A nanobody against Hexamita inflata PDI3

This site on the protein disulfide isomerase PDI3 of Hexamita inflata mixes greasy and charged chemistry in a small space. A strand carrying two glutamates runs into a loop with a phenylalanine, followed by a helix bearing two tryptophans and a lysine. A binder has to cover the nonpolar groups without stranding the charges beside them.

Target sequence: MIALVVSFSQVLDVTNNLGQEIKKNKYILVNYCDTKNKFCNILKPKYDELAVQMESSQFVIAFIDCSLNKDSCKNNEVNNYPTLNLYISGKLVEEYNFGPKEVVDIKKWLQAWDGKEL

Starting nanobody: QVQLQESGGGLVQAGDSLRLSCAASGRTISRDSLGWFRQAPGKEREFVAGISGIVEITHYADFVKGRFTISRDNVKNTVYLQMNSLKPEDTAVYYCAAARSLASGWPDPKDAYWGQGTQVTVSS

Here is the predicted structure of the unmutated complex.
Amino acid sequence: MIALVVSFSQVLDVTNNLGQEIKKNKYILVNYCDTKNKFCNILKPKYDELAVQMESSQFVIAFIDCSLNKDSCKNNEVNNYPTLNLYISGKLVEEYNFGPKEVVDIKKWLQAWDGKEL
Amino acid sequence: QVQLQESGGGLVQAGDSLRLSCAASGRTISRDSLGWFRQAPGKEREFVAGISGIVEITHYADFVKGRFTISRDNVKNTVYLQMNSLKPEDTAVYYCAAARSLASGWPDPKDAYWGQGTQVTVSS
């Protein structure tokens, strides 16, 4: 019997394999953050809830800690945190701009991309 | 480079409507995410409404409560904000913004292009 109580995180940590996961997953949303950033910390519980609500979808909900891998974030031209980038079939298709970073709003945006490509 | 110019502001009475326009020049904005923000004196600039560039999903701040509608006309390279049932608390300078696939934060995207603003004043 395993005595470990583990909280399941539905968010995929891609801090060390961002490029691989972008290529591997047909639909992947990446939250670029620094864990010391105030707005990243405000977003985190909402992002965790988004991942729960998207569990049955084709969208992989991922995050990268840019403080632990600055080069990966710089190579993806991320200069501000948080940044939410949607990749489809290995290509950046859109950044989530000009909307509230709330579960209902981000989910609405992702669902509009379902079945689409650039 | 894109230049954004807002228009349509003015002095109106509570309950009135206004339509703000934001004309873009220098490039087409048909694939850009577009937004309207506002700033009252002594307050931070705050998000009002946005439309995503590709899938055209609209978003509104909670205080809008169905009173405002964002739209765009790609032929005219223009984004609009239809404001109905205006209240004195809507008094502010309204700014439009455009961003293409750039890193940004909400509510004030750092890599966005901003207009100069148009004043909306709602008297009681």
């Amino acid at each position: 019997m395993i005595a470990l109580v583990v909280s399941f995180s539905q968010v995929l940590d891609v801090t060390n394999n961002l490029g691989q996961e972008i290529k591997k997953n047909k639909y992947i949303l990446v939250n670029y953050c620094d864990t010391k950033n105030k707005f990243c910390n405000i977003l985190k519980p909402k992002y965790d809830e988004l991942a729960v609500q998207m569990e049955s979808s084709q969208f992989v909900i991922a995050f990268i800690d840019c403080s632990l891998n600055k080069d990966s974030c710089k190579n993806n031209e991320v200069n501000n945190y948080p940044t939410l980038n949607l990749y489809i079939s290995g290509k950046l298709v859109e950044e989530y701009n000009f909307g509230p970073k709330e579960v209902v709003d981000i989910k609405k945006w992702l669902q509009a991309w379902d079945g689409k490509e650039l | 480079q894109v230049q954004l110019q807002e228009s349509g502001g003015g002095l109106v009475q509570a309950g009135d409507s206004l339509r703000l326009s934001c004309a873009a020049s220098g490039r087409t904005i048909s694939r850009d995410s577009l937004g309207w923000f506002r700033q009252a004196p002594g307050k931070e600039r705050e998000f009002v409404a946005g439309i995503s560039g590709i899938v055209e999903i609209t978003h509104y701040a909670d205080f809008v409560k169905g009173r405002f509608t964002i739209s765009r006309d790609n032929v005219k390279n223009t984004v609009y904000l239809q404001m109905n049932s205006l209240k004195p608390e809507d008094t502010a300078v309204y700014y439009c913004a455009a961003a293409r696939s750039l890193a940004s934060g909400w509510p004030d995207p750092k890599d966005a292009y901003w207009g100069q603003g148009t004043q909306v004043t709602v008297s009681s």

All structures here are computed, and every change in binding reflects a model's prediction, not a measurement. Residues are numbered sequentially along each chain, without an antibody numbering scheme.

At the start, the binder's Ser33, Phe37, Phe47, Ala97, Ala99 and Pro109 surround target Phe98. CDR2 lies against the target's helix and Glu94, while the backbone of CDR3 residues 102 to 104 hydrogen-bonds to target Glu95. Each design is compared with the best one so far, called the baseline.

Design 1. The swaps are S52Y, I57L and H59K in CDR2 with L102G in CDR3, and the predicted verdict is neutral for binding. Tyr52 reaches target Phe98, and Leu57 keeps target Lys108 while exchanging Ala112 for Trp109. Lys59 gives up all of the histidine's contacts, including a hydrogen bond to target Asp105, and Gly102 loses the backbone bond to Glu95. The pose shifts, drawing binder Phe37 and Phe47 off Phe98. Gains and losses may cancel, and the baseline stays.

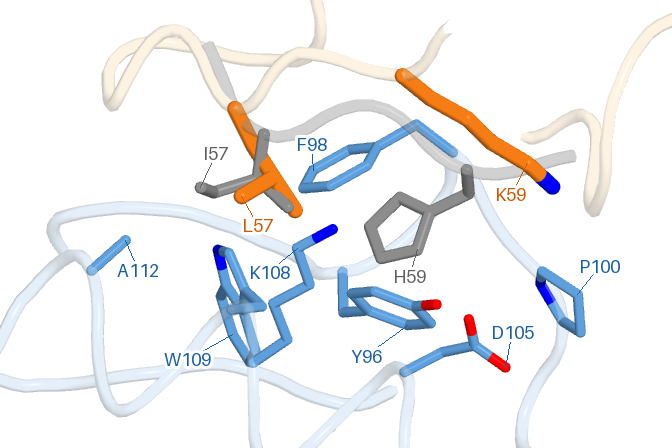
I57L and H59K near target Asp105, Lys108 and Trp109, with old side chains gray, new ones orange and target residues blue. The close-ups each come from a single predicted structure, whose polar contacts are dashed; the text counts only contacts that most of the models share.

Design 2. With I54L, the binder's predicted hold on the target loosens. In CDR2, Ile54 lies against target Glu94, Trp113 and Leu118, with its backbone bonded to Glu94. The leucine variant cannot be placed reliably. Since the two residues are equally large and similarly greasy, the position of the branch probably matters. The swap is dropped.

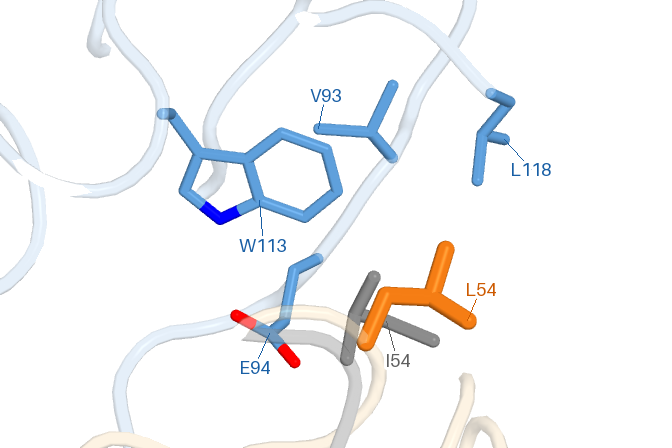
I54L beside target Val93, Glu94, Trp113 and Leu118.

Design 3. The T58A variant is predicted to bind about as strongly as the baseline. This CDR2 position hydrogen-bonds to target Lys108 through its backbone, which alanine does equally well. Binder Leu102 and Ala103 lose their bonds to target Glu95 at no evident cost. The baseline keeps threonine.

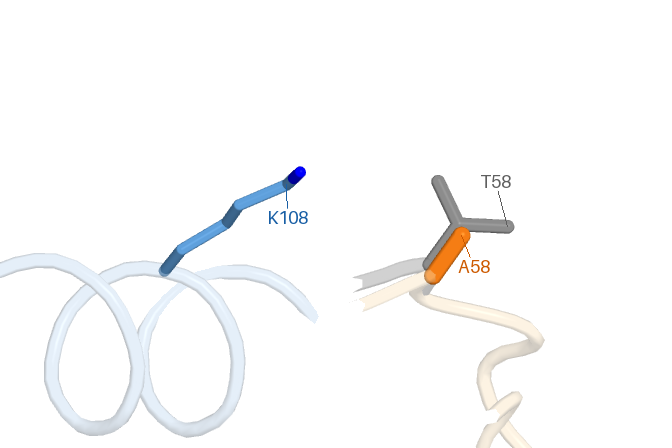
T58A next to target Lys108.

Design 4. W106M, modelled against the target, shows essentially no change in affinity. The CDR3 tryptophan rests on target Gly99, whereas methionine finds no lasting partner. The pose moves and all three CDR3 backbone bonds to target Glu95 disappear, suggesting that this arrangement of the loop is replaceable. The baseline stands.

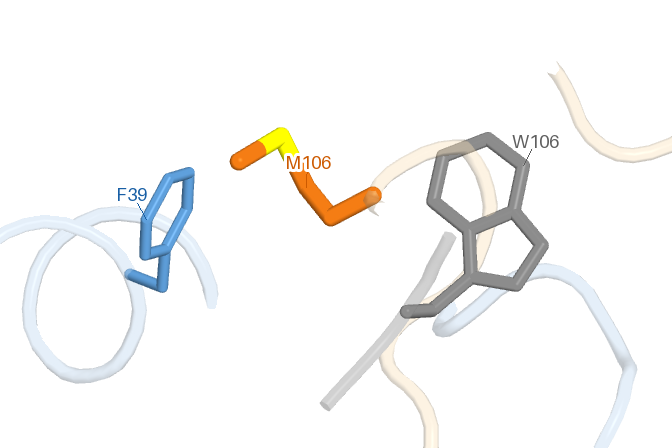
W106M with target Phe39, the old binder laid onto the new pose.

Design 5. The S52E swap seems to hurt predicted binding badly. Ser52 in CDR2 only grazes target Glu94 and Trp109, and the variant yields no dependable pose. Tyrosine is accommodated here in design 1, so bulk alone is an unlikely cause. More plausibly, a carboxylate is repelled by Glu94 and costly to bury. It is discarded.

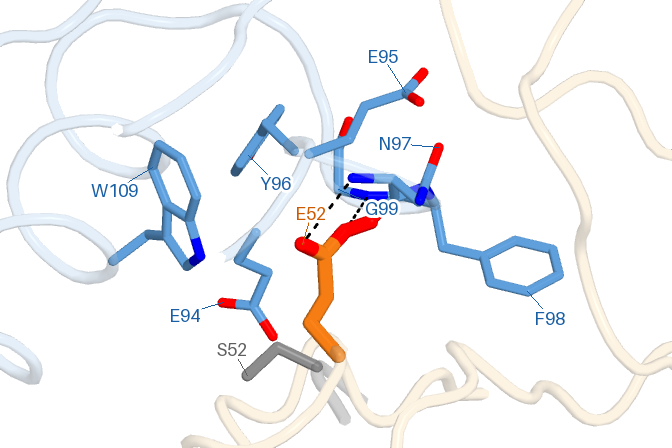
S52E among target Glu94, Tyr96, Asn97, Phe98 and Trp109.

Design 6. When A99K is introduced, predicted binding improves. The CDR3 alanine touches only target Phe98. Lysine keeps that contact, packs against and hydrogen-bonds to Asn97, and forms a salt bridge with Glu95. Its hydrocarbon stem and charged tip appear well matched to an aromatic ring beside an acid. In the shifted pose, binder Lys110 also pairs with Glu95, while the backbone bonds from Leu102 and Ala103 lapse and Ile54 leaves target Leu118. This becomes the baseline.

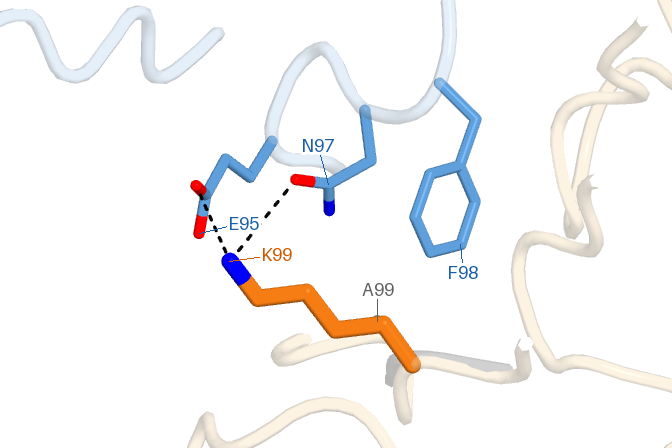
A99K with target Glu95, Asn97 and Phe98.

Design 7. The swaps are I54T, V55Y, I57R and A97T, and the predicted verdict is strongly destabilizing for binding. The first three alter the CDR2 side chains covering target Trp113, Ala112, Trp109 and Lys108, and the fourth alters a CDR3 contact with Phe98. No trustworthy pose emerges. Added polarity and bulk may spoil a close nonpolar fit, but no single swap can be blamed. None is kept.

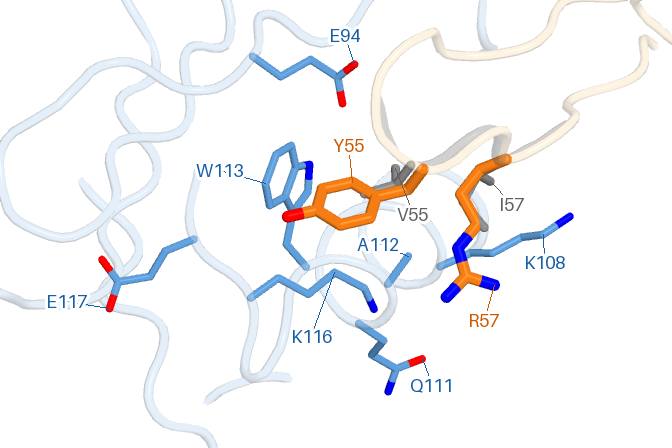
V55Y and I57R near target Lys108, Ala112 and Trp113, the variant laid onto the earlier design's pose.

Design 8. With L34Q, G50Y, I54L and K99E, the predicted hold loosens greatly. Leu34 in CDR1 and Gly50 in CDR2 sit at the fringe of target Phe98, and the model cannot settle where the variant binds. I54L is already unfavorable alone, and K99E replaces the salt-bridge partner of target Glu95 with a like charge. Either could contribute, as could the other two. The baseline holds.

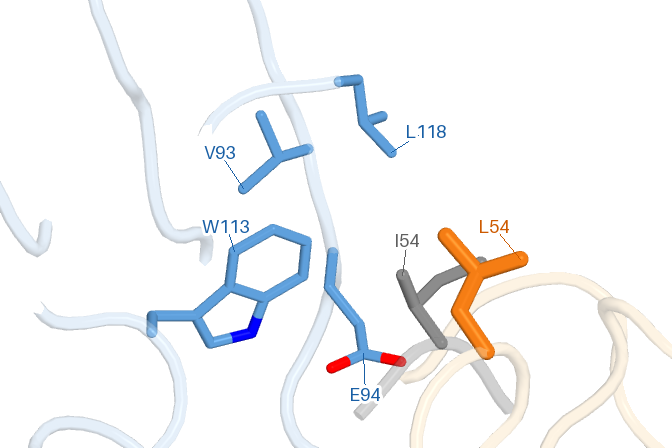
I54L near target Glu94, Trp113 and Leu118, the variant laid onto the earlier design's pose.

Design 9. The V55A variant is expected to bind far less strongly than the baseline. Val55 in CDR2 covers target Ala112 and Trp113, and with alanine the pose becomes uncertain. Removing two methyl groups probably leaves this hydrophobic patch underfilled. Valine stays.

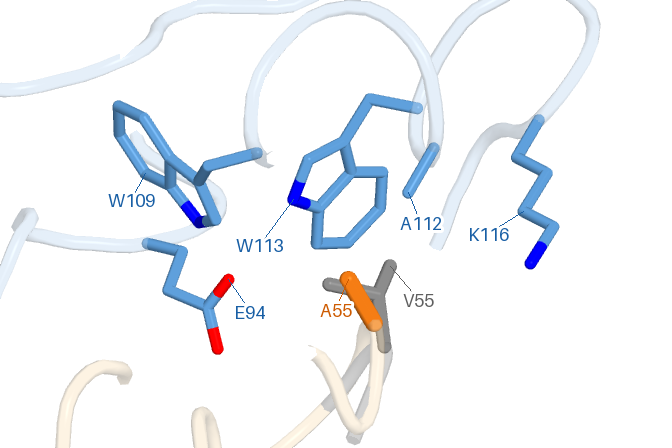
V55A facing target Trp109, Ala112 and Trp113.

Design 10. S33T, modelled against the target, shows a loss in affinity. In CDR1, threonine keeps the serine's contact with target Phe98 and adds Asn97, but binder Ile54 comes away from target Glu94. The extra methyl may nudge CDR2 out of place, though the contacts do not settle this. Serine stays.

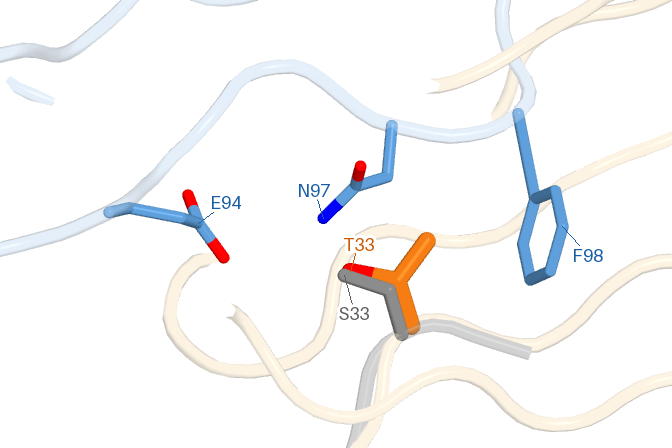
S33T beside target Glu94, Asn97 and Phe98.

Design 11. The pair I57V and K110R seems to help predicted binding. In CDR2, the smaller Val57 retains target Lys108 and Trp109 and releases Ala112. In CDR3, Arg110 forms a salt bridge with target Glu77 in place of the lysine's bridge to Glu95, and binder Ser101 gains a hydrogen bond to Glu94. Arginine's reach may suit these scattered acids, but the two swaps are not tested separately. Both enter the baseline.

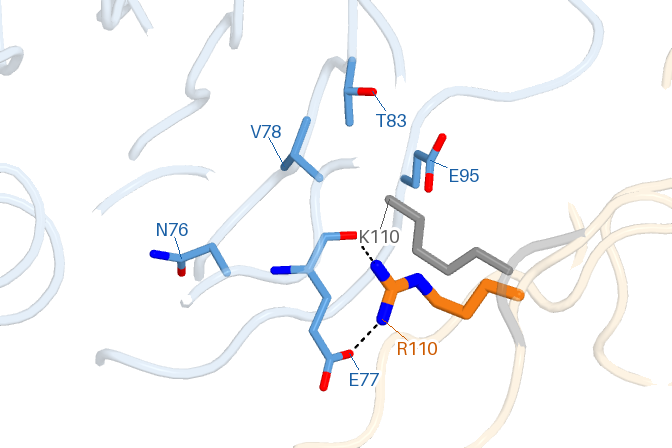
K110R with target Asn76, Glu77 and Glu95.

Design 12. When S104K is introduced, predicted binding is left essentially unchanged. By now this CDR3 serine only brushes target Glu77, and lysine makes no persistent contact. The bond from binder Ser101 to target Glu94 is lost. A positive charge without a partner apparently adds little, and it is not adopted.

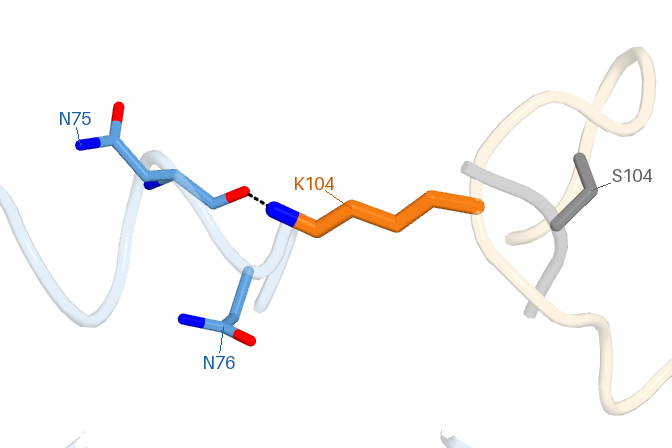
S104K near target Asn75 and Asn76.

Design 13. The swap is A98L, and the predicted verdict is destabilizing for binding. Alanine and leucine at this CDR3 position both scarcely reach target Phe98, while binder Ile54 and Ser101 lose contacts with Glu94. The added bulk may disturb the loop without covering more of the target. Alanine stays.

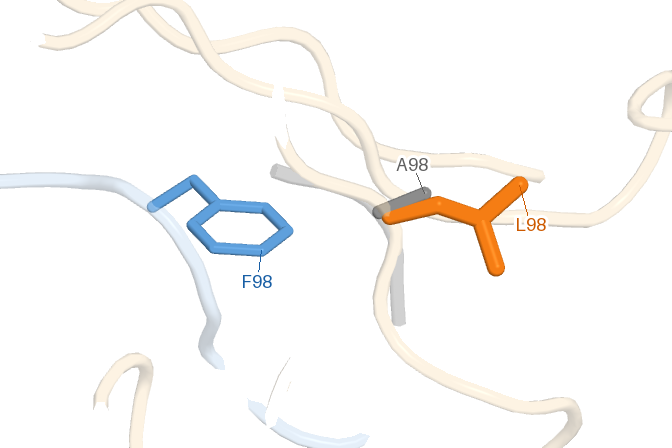
A98L next to target Phe98.

Design 14. With K99A, L102Y, G105R and D108P, all in CDR3, the predicted hold loosens. Tyr102 extends the leucine's contact with target Leu118 to Leu92 and Val93. Arg105 just skims target Glu77, and position 108 stays out of contact. Ala99 still packs against target Asn97 and Phe98 but forfeits the salt bridge and hydrogen bond. That is the likeliest cause, given design 6, and the set is dropped.

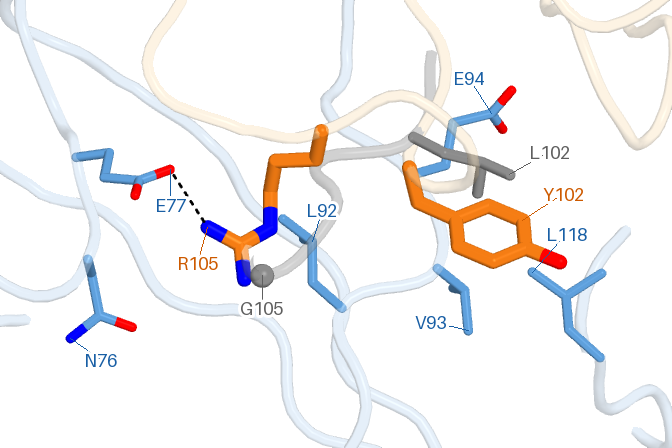
L102Y and G105R with target Glu77, Leu92, Val93 and Leu118.

Design 15. The A112I variant is predicted to bind more strongly than the baseline. The binder's Ala112, late in CDR3, hardly reaches target Phe98, whereas isoleucine packs against the ring, probably filling a gap beside it. Binder Arg110 also gains a salt bridge to target Glu95. The swap joins the baseline.

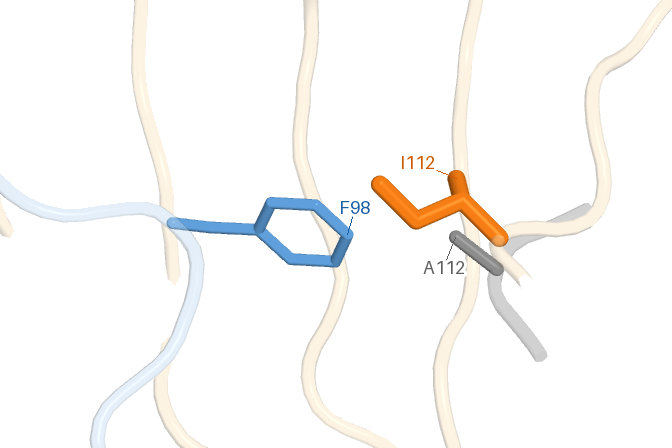
A112I against target Phe98.

Design 16. The combination of S52I, T58A, S101A and A103S shows a large loss in modelled affinity. Ile52 adds contacts with target Glu94, Tyr96, Asn97 and Trp109, Ala58 keeps the backbone bond to Lys108, and Ser103 finds no partner. However, Ala101 no longer touches Glu94, binder Gly53 loses its backbone bond to it, and Ile54 stops packing against it. Binder Leu102 also leaves target Val93. Isoleucine may wedge CDR2 away from the strand, although no swap is isolated here. The baseline is retained.

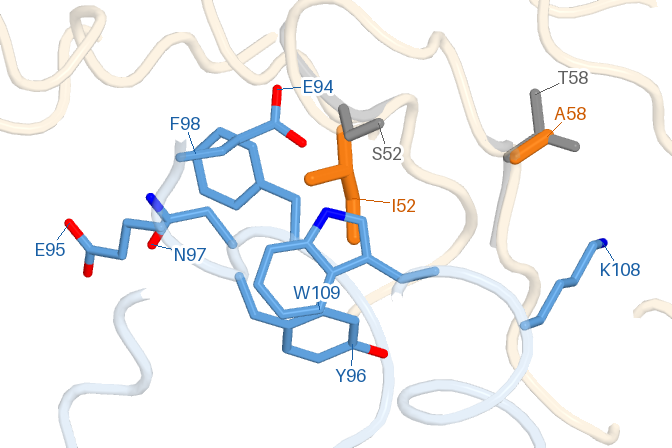
S52I and T58A with target Glu94, Tyr96, Asn97, Lys108 and Trp109.

Design 17. The CDR3 swaps L102A, S104D, G105R and W106D together seem to help predicted binding. Position 102 moves from target Val93 and Leu118 to Leu92 and Glu94, and binder Ala103 takes up Val93, while Lys99 stops packing against Asn97. Positions 104 to 106 have no stable target contact before or after. The loop may sit better along the strand, but the contacts explain the gain only partly. All four are carried forward.

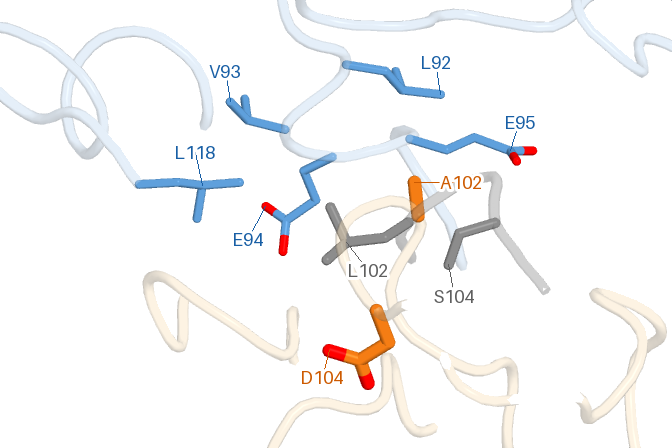
L102A and S104D near target Leu92, Val93, Glu94 and Glu95.

Design 17 is the best overall, with a confidently modelled interface and predicted binding far better than the start. It carries I57V, A99K, L102A, S104D, G105R, W106D, K110R and A112I.

Final nanobody: QVQLQESGGGLVQAGDSLRLSCAASGRTISRDSLGWFRQAPGKEREFVAGISGIVEVTHYADFVKGRFTISRDNVKNTVYLQMNSLKPEDTAVYYCAAKRSAADRDPDPRDIYWGQGTQVTVSS

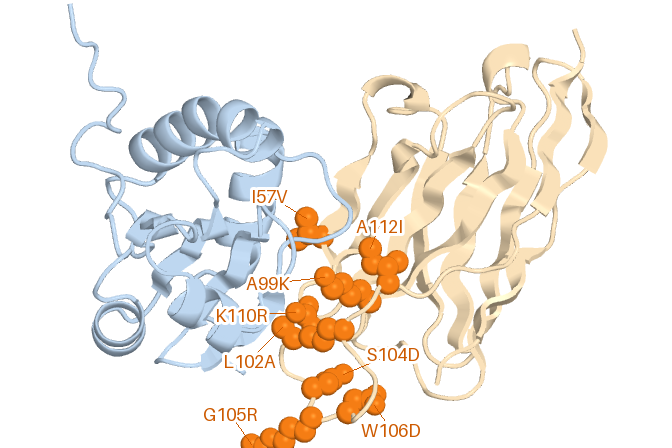
The final complex, with the target pale blue, the binder pale orange and side chains that differ from the start as orange spheres.

The predictions favor enclosing target Phe98 with binder Phe37, Phe47, Ala97, the stem of Lys99 and Ile112, while positions 33 and 98 stay small. They favor positive side chains that actually reach target Glu95, as Lys99 and Arg110 do. Against the helix, they prefer compact, branched hydrophobes: Ile54, Val55 and Val57. The backbone bonds from Gly53 and Ile54 to target Glu94 appear worth preserving, since lost contact with that glutamate accompanies several weaker predictions. His59 keeps its bond to target Asp105, though its necessity is unproven, and positions 58, 104 and 106 look tolerant. The swaps to avoid are an acid at 52, leucine at 54, alanine at 55 and loss of the positive charge at 99.